A histidine sits amid leucine, isoleucine and alanine side chains on a helix of the Liquorilactobacillus head-tail connector protein, the target of this 85-residue minibinder. Every structure and binding outcome described here is computed, not measured.

Target sequence: MAVDTNTMVAELNLDDDEDNTALVASLILDSKSLILDSLGLKDDSTLSGNVLYDRCLKTVVTQFYYDRTLSTGLSAGTMLMLIHLKAQVLPDATN

Starting binder: QNIYDKIDKLNYEQLIELILKIDEEIVEIAKNAKKDDKEAAAKIRKKIEILQYLYKRAKDMDEDDAELIEDIKDHIEFLIRKFMQ

Predicted complex (target, then binder):
């Protein structure tokens, strides 16, 4: 299921108002930037429909919401998903 | 003192931390590997074997963390399909 602002507002159990919507939209952008930077990608066009990417993004947004500076780092589960994504985007055959 | 003796002394959180570290090392080796790089393939194979051992030890500690353990299992199976076939 693709990650969008309305879905994340609901998942975080937030009131559907302008302040929360703007906050969550900002967190989604920050989370995408973090993941794409880690993958070495400029955008997520090649990740359309990727279920693991959607899970990872949802998790990172949630961590940002509770800890804006990620002072404790990403959870082990989030790190595992990110490393799995890195492996997925590599060529299947060793070059 | 082989790597398995050291692993046998680790607690659950140290096992998870080492799993993530070795997993990242596999991806980095694969990223930098040349075409038909037999040395890289051998290194990746050995590290996957270590991951399998770490997974079994973490699973056997029966911490209340079943979702993470299942995700680790699925990831190791993916690595085997991608790099050892």
């Amino acid at each position: 299921m693709a990650v969008d602002t309305n879905t994340m507002v609901a998942e975080l159990n937030l009131d559907d108002d302008e302040d929360n919507t703007a906050l969550v939209a900002s967190l989604i952008l920050d989370s995408k930037s973090l993941i794409l930077d880690s993958l070495g990608l400029k955008d997520d066009s090649t990740l359309s429909g990727n279920v693991l990417y959607d899970r990872c993004l949802k998790t990172v947004v949630t961590q940002f919401y509770y800890d804006r500076t990620l002072s404790t780092g990403l959870s082990a589960g989030t790190m595992l998903m990110l490393i799995h994504l890195k492996a997925q985007v590599l060529p299947d055959a060793t070059n | 003192q082989n790597i398995y003796d050291k692993i046998d002394k680790l607690n659950y959180e140290q096992l998870i931390e080492l799993i993530l570290k070795i997993d990242e090392e596999i991806v980095e080796i694969a990223k930098n590997a040349k075409k038909d790089d037999k040395e890289a393939a051998a290194k990746i194979r050995k590290k996957i074997e270590i991951l399998q051992y770490l997974y079994k030890r973490a699973k056997d500690m029966d911490e209340d963390d079943a979702e993470l353990i299942e995700d680790i299992k699925d990831h190791i199976e993916f690595l085997i399909r991608k790099f050892m076939q």

That histidine is target His84. The binder's second and fourth helices lie along the target from Ala76 to Asp92, with salt bridges to target Arg55 and Asp92. Below, residues belong to the binder unless marked as the target's. Each mutant is made from and compared with the current lead, initially the starting binder.

Problem: What does serine in place of Lys82, on the fourth helix, do?

Solution: Predicted binding is greatly reduced, and the mutant cannot be placed reliably on the target. Lys82 hydrogen-bonds to the backbone of target Ala87 and Leu90 and pairs with target Asp92. Serine probably lacks the reach to replace it.

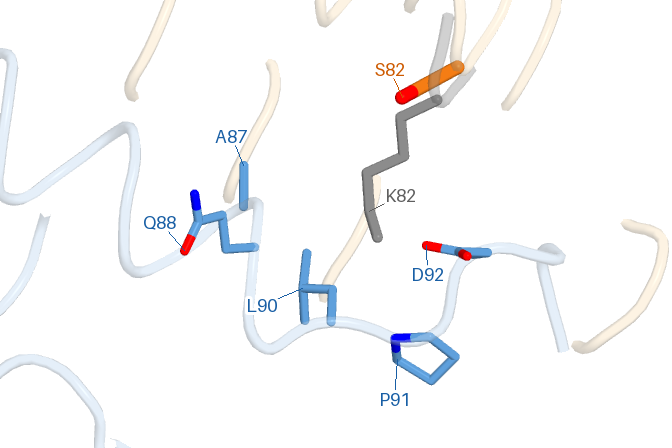
Serine (orange) in place of Lys82 (gray), with target Ala87, Leu90 and Asp92 (blue). Each close-up shows one of several predicted models, with close polar atoms joined by dashes; the text counts only contacts that most of the models share.

Problem: How do phenylalanine in place of Glu24 and tyrosine in place of Phe78 fare?

Solution: This is a far poorer predicted binder, with no dependable bound structure. In the current lead, Glu24 on the second helix rests against target Ile83, while Phe78 on the fourth covers target His84, Ala87 and Gln88. Either substitution could be responsible.

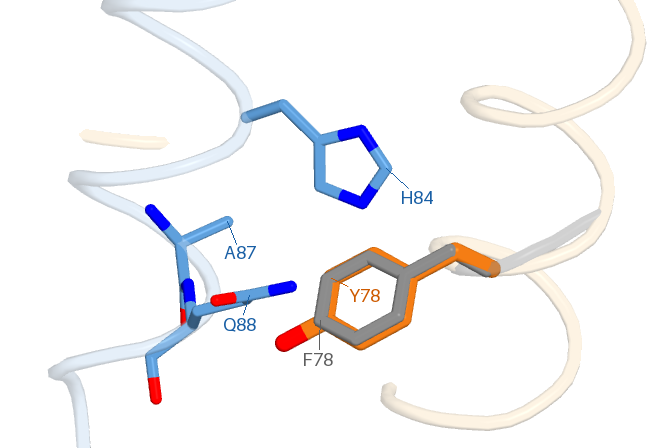
Tyrosine in place of Phe78, with target His84, Ala87 and Gln88.

Problem: What about arginine in place of Leu68 with leucine in place of Ile72?

Solution: The modelled interaction gets much weaker, and its geometry is uncertain. The original fourth-helix residues meet target Ala76 and Leu80, respectively. That nonpolar patch may accommodate a charge poorly, though altered branching at position 72 could also matter.

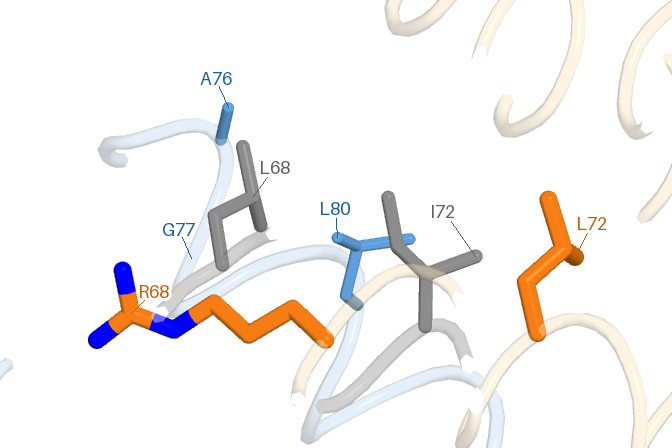
Arginine in place of Leu68 and leucine in place of Ile72, with target Ala76, Gly77 and Leu80.

Problem: What follows from phenylalanine in place of His75, on the fourth helix?

Solution: Predicted binding is improved, and this mutant becomes the current lead. Histidine touches target Leu80 and His84, hydrogen-bonding to the latter. Phenylalanine gives up that bond but touches both and adds target Ile83 and Ala87. Broader nonpolar packing seems to outweigh the losses, which include Leu20's contact with target Met79 and Lys82's hold on target Ala87.

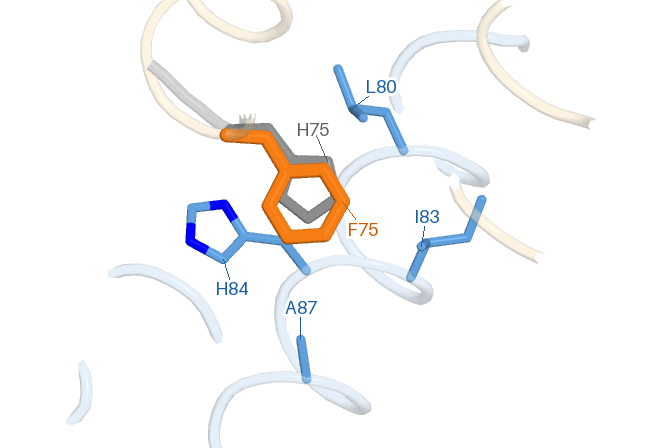
Phenylalanine in place of His75, with target Leu80, Ile83, His84 and Ala87.

Problem: What happens with asparagine in place of Glu24 and glycine in place of Ala30, both on the second helix?

Solution: Predicted binding is essentially unchanged, so the current lead stays. Asparagine lies against target Ile83 as glutamate does, suggesting the charge is dispensable. Position 30 only grazes target Leu90 either way.

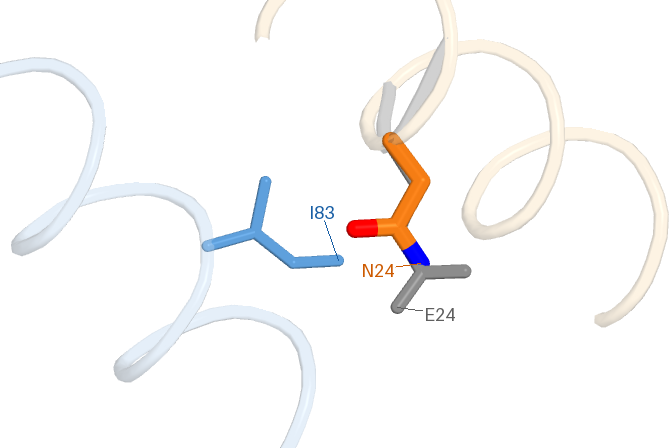
Asparagine in place of Glu24, with target Ile83.

Problem: How does tryptophan in place of Leu20, on the second helix, perform?

Solution: It is predicted to diminish binding sharply. Leucine meets target Ala76 and Leu80, whereas tryptophan meets target Met79, Leu80 and Ile83. Asp23 and Asp71 gain hydrogen bonds to target His84, but Leu68 loses target Ala76, and Phe75 loses target Leu80 and Ile83. The bulky ring apparently disturbs neighboring packing.

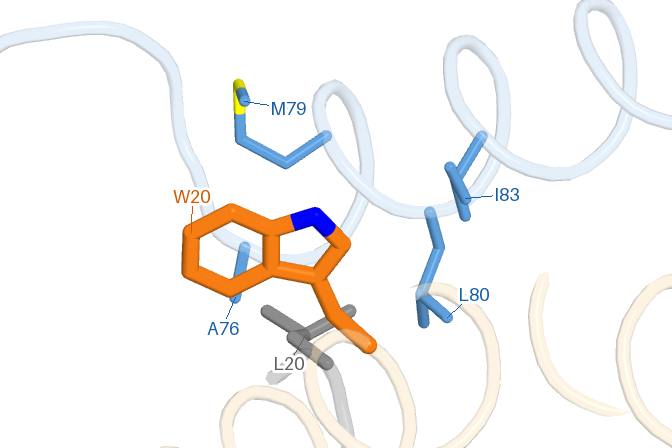
Tryptophan in place of Leu20, with target Ala76, Met79, Leu80 and Ile83.

Problem: What comes of asparagine in place of Leu68 with leucine in place of Ile72?

Solution: The pair is computed to be strongly unfavorable, yielding no trustworthy complex. Leu68 sits against target Ala76, while Ile72 now only brushes target Leu80. Losing nonpolar contact at 68 is a plausible cause, but both mutants so far at that position also carry Leu72.

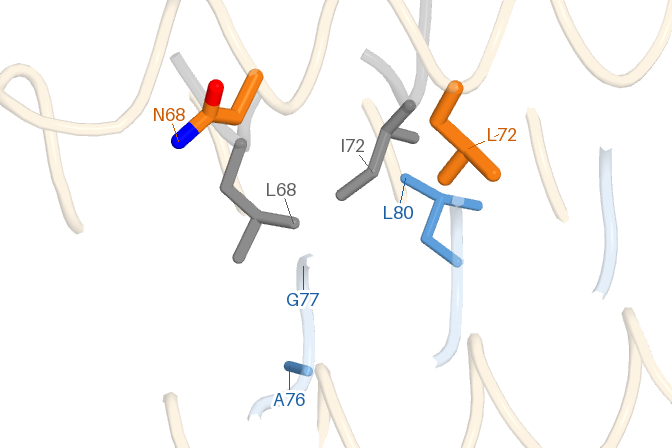
Asparagine in place of Leu68 and leucine in place of Ile72, with target Ala76, Gly77 and Leu80.

Problem: What do isoleucine in place of Asp23 and asparagine in place of Glu67 do?

Solution: Predicted binding is much reduced, with the binder's placement unresolved. Asp23 on the second helix contacts target Ile83, and Glu67 on the fourth forms a salt bridge with target Arg55. Removing that charge pair may hurt, as may isoleucine's branched bulk.

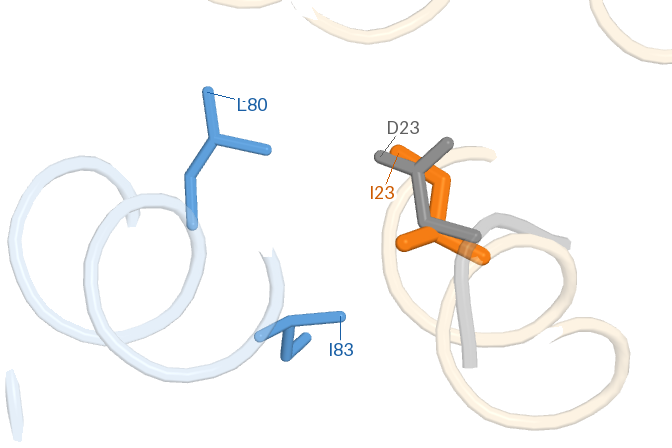
Isoleucine in place of Asp23, with target Leu80 and Ile83.

Problem: How does valine in place of Ala33 fare?

Solution: The modelled interaction stays about as strong, and the substitution is not kept. Neither side chain at this loop position makes lasting contact with the target.

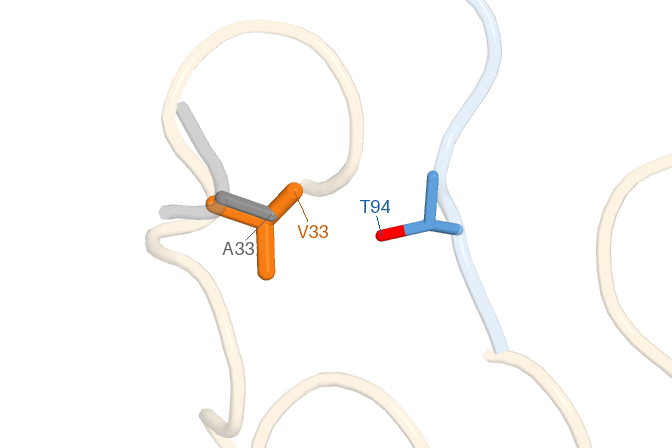
Valine in place of Ala33, with target Thr94.

Problem: What about tyrosine in place of Leu68 with asparagine in place of Phe75?

Solution: The mutant is a much poorer predicted binder and finds no convincing fit. Small, polar asparagine probably cannot reproduce phenylalanine's packing around target His84, and tyrosine may crowd target Ala76. Their effects cannot be separated.

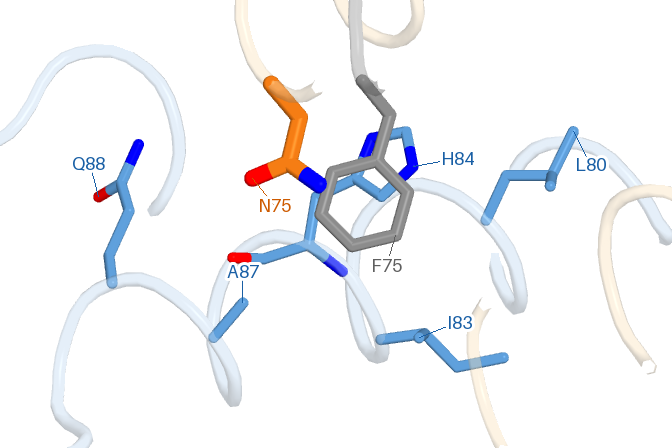
Asparagine in place of Phe75, with target Leu80, Ile83, His84 and Ala87.

Problem: What results from glutamine in place of Glu24 and isoleucine in place of Gln52?

Solution: Predicted binding is about the same, and neither is carried forward. Glutamine preserves the contact with target Ile83, again suggesting that a neutral polar residue suffices. Position 52, on the third helix, has no consistent target contact before or after.

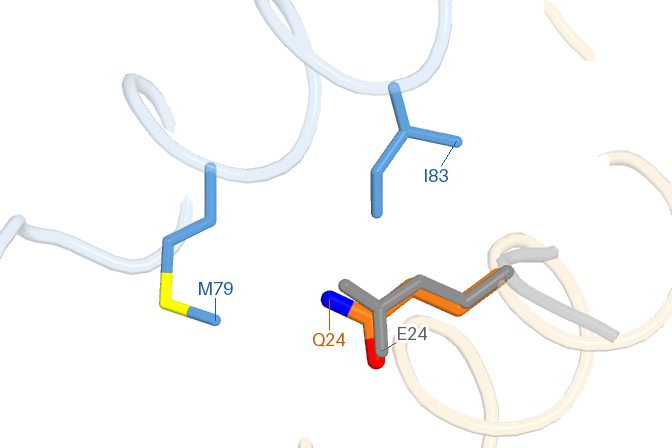
Glutamine in place of Glu24, with target Met79 and Ile83.

Problem: How do phenylalanine in place of Asp71 and asparagine in place of Lys82 perform?

Solution: They are predicted to diminish binding severely, leaving the bound arrangement in doubt. The original fourth-helix residues form salt bridges with target Arg55 and Asp92, respectively. Neither replacement is charged, though the ring's bulk or asparagine's shorter reach could equally be at fault.

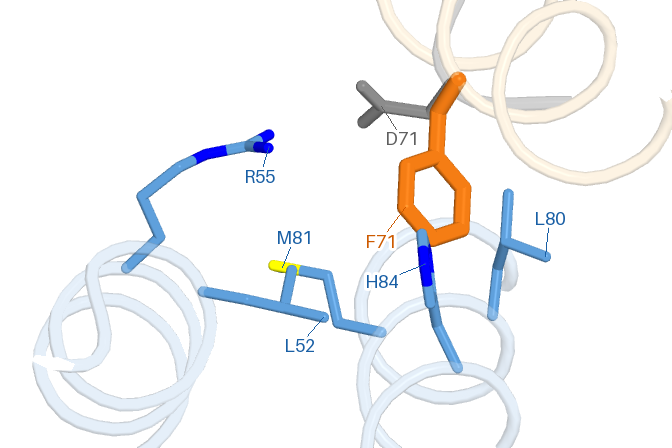
Phenylalanine in place of Asp71, with target Arg55, Leu80 and His84.

Problem: What is the effect of arginine in place of Lys35, in a loop?

Solution: It is computed to be roughly neutral, and the current lead stands. Lysine skims target Ala93, and arginine skims target Asn95 as well. Lys82 loses its salt bridge with target Asp92, which suggests that this bridge is not essential.

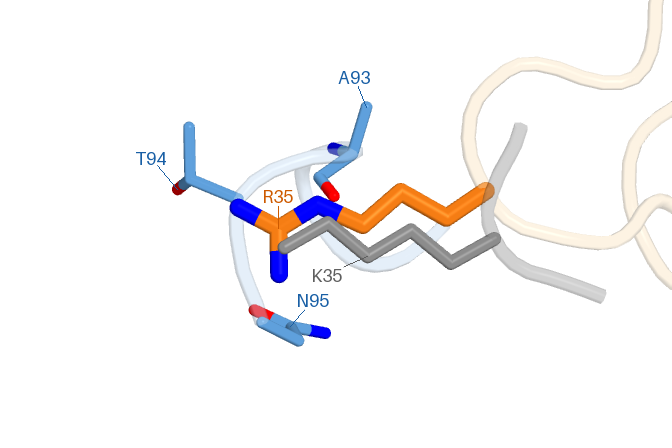
Arginine in place of Lys35, with target Ala93, Thr94 and Asn95.

Problem: What does asparagine in place of Asp23 do?

Solution: Predicted binding is effectively unchanged, so Asp23 stays. Packing against target Ile83 gives way to glancing contacts with target Leu80 and Ile83, while Leu20 gains target Met79 and Ile83, perhaps in compensation.

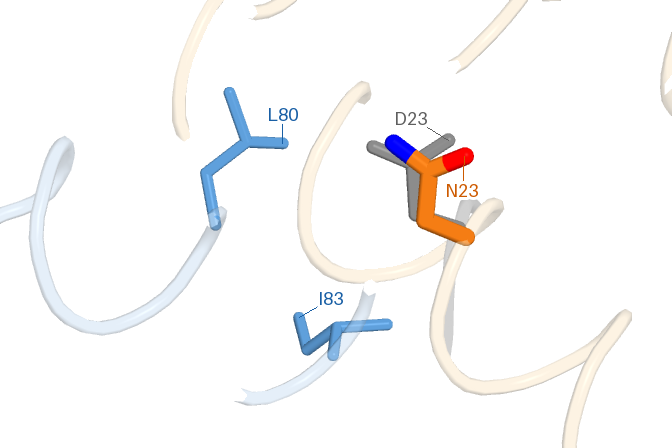
Asparagine in place of Asp23, with target Leu80 and Ile83.

Problem: What happens with tyrosine in place of Phe78 and arginine in place of Lys82?

Solution: The pair is predicted to boost binding, and this mutant becomes the current lead. Tyrosine retains the ring's contacts with target His84, Ala87 and Gln88. Both new side chains hydrogen-bond to the backbone of target Ala87, which may more than repay the lost salt bridge to target Asp92. Neither earns the credit alone, but Phe24 now looks the likelier culprit in the earlier Tyr78 mutant.

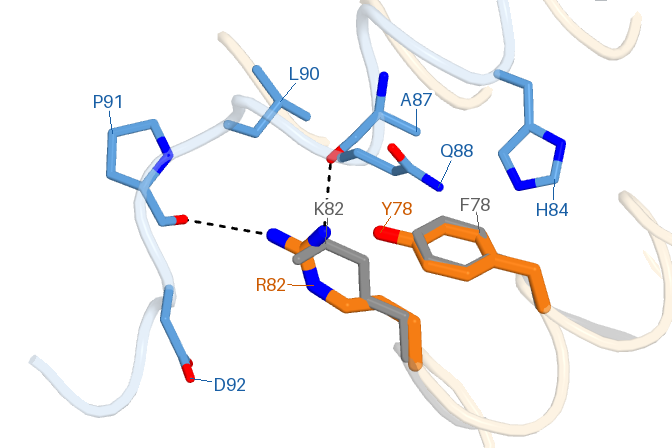
Tyrosine in place of Phe78 and arginine in place of Lys82, with target His84, Ala87, Gln88 and Asp92.

Problem: How do isoleucine in place of Val27, on the second helix, and aspartate in place of Leu68 fare?

Solution: The modelled interaction gets far weaker. Position 27 shifts from target Lys86 and Ala87 to target Ile83, His84 and Ala87. Asp68 still touches target Ala76 and adds hydrogen bonds to the backbone of target Ala76 and Gly77, but Glu67 loses its bridge to target Arg55. That loss and the cost of burying a charge may outweigh the new bonds, although isoleucine could contribute.

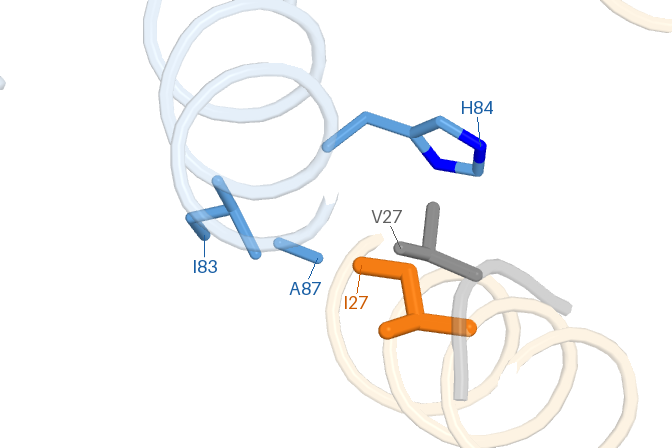
Isoleucine in place of Val27, with target Ile83, His84 and Ala87.

The best design, a far better predicted binder than the start, carries phenylalanine in place of His75, tyrosine in place of Phe78 and arginine in place of Lys82.

Final binder: QNIYDKIDKLNYEQLIELILKIDEEIVEIAKNAKKDDKEAAAKIRKKIEILQYLYKRAKDMDEDDAELIEDIKDFIEYLIRRFMQ

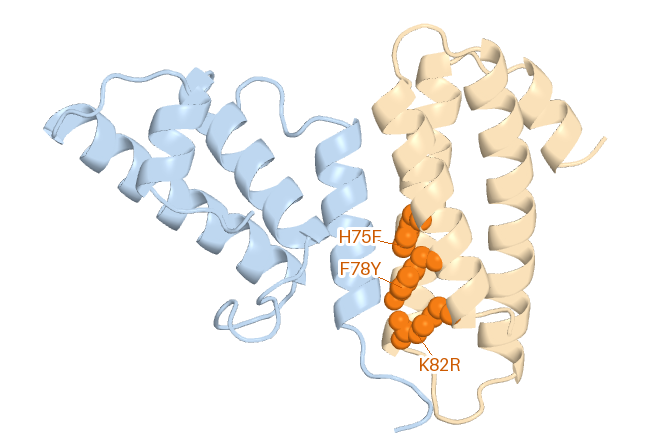
The final complex, with the target pale blue, the binder pale orange and the substituted side chains as orange spheres.

The predictions favor a nonpolar aromatic ring at binder position 75, spanning target Leu80, Ile83, His84 and Ala87. They also favor tyrosine at 78 together with long, basic arginine at 82, both bonding to the backbone of target Ala87. Around these, the best design keeps aliphatic side chains at 20, 27, 68 and 72, and acids at 67 and 71 facing target Arg55. Positions 23 and 24 tolerate neutral amides.

The predictions argue against tryptophan at 20 and a short side chain at 82. Replacing Leu68, removing the acids at 67 or 71, and putting large nonpolar groups at 23 or 24 also look risky, though that evidence comes only from paired substitutions.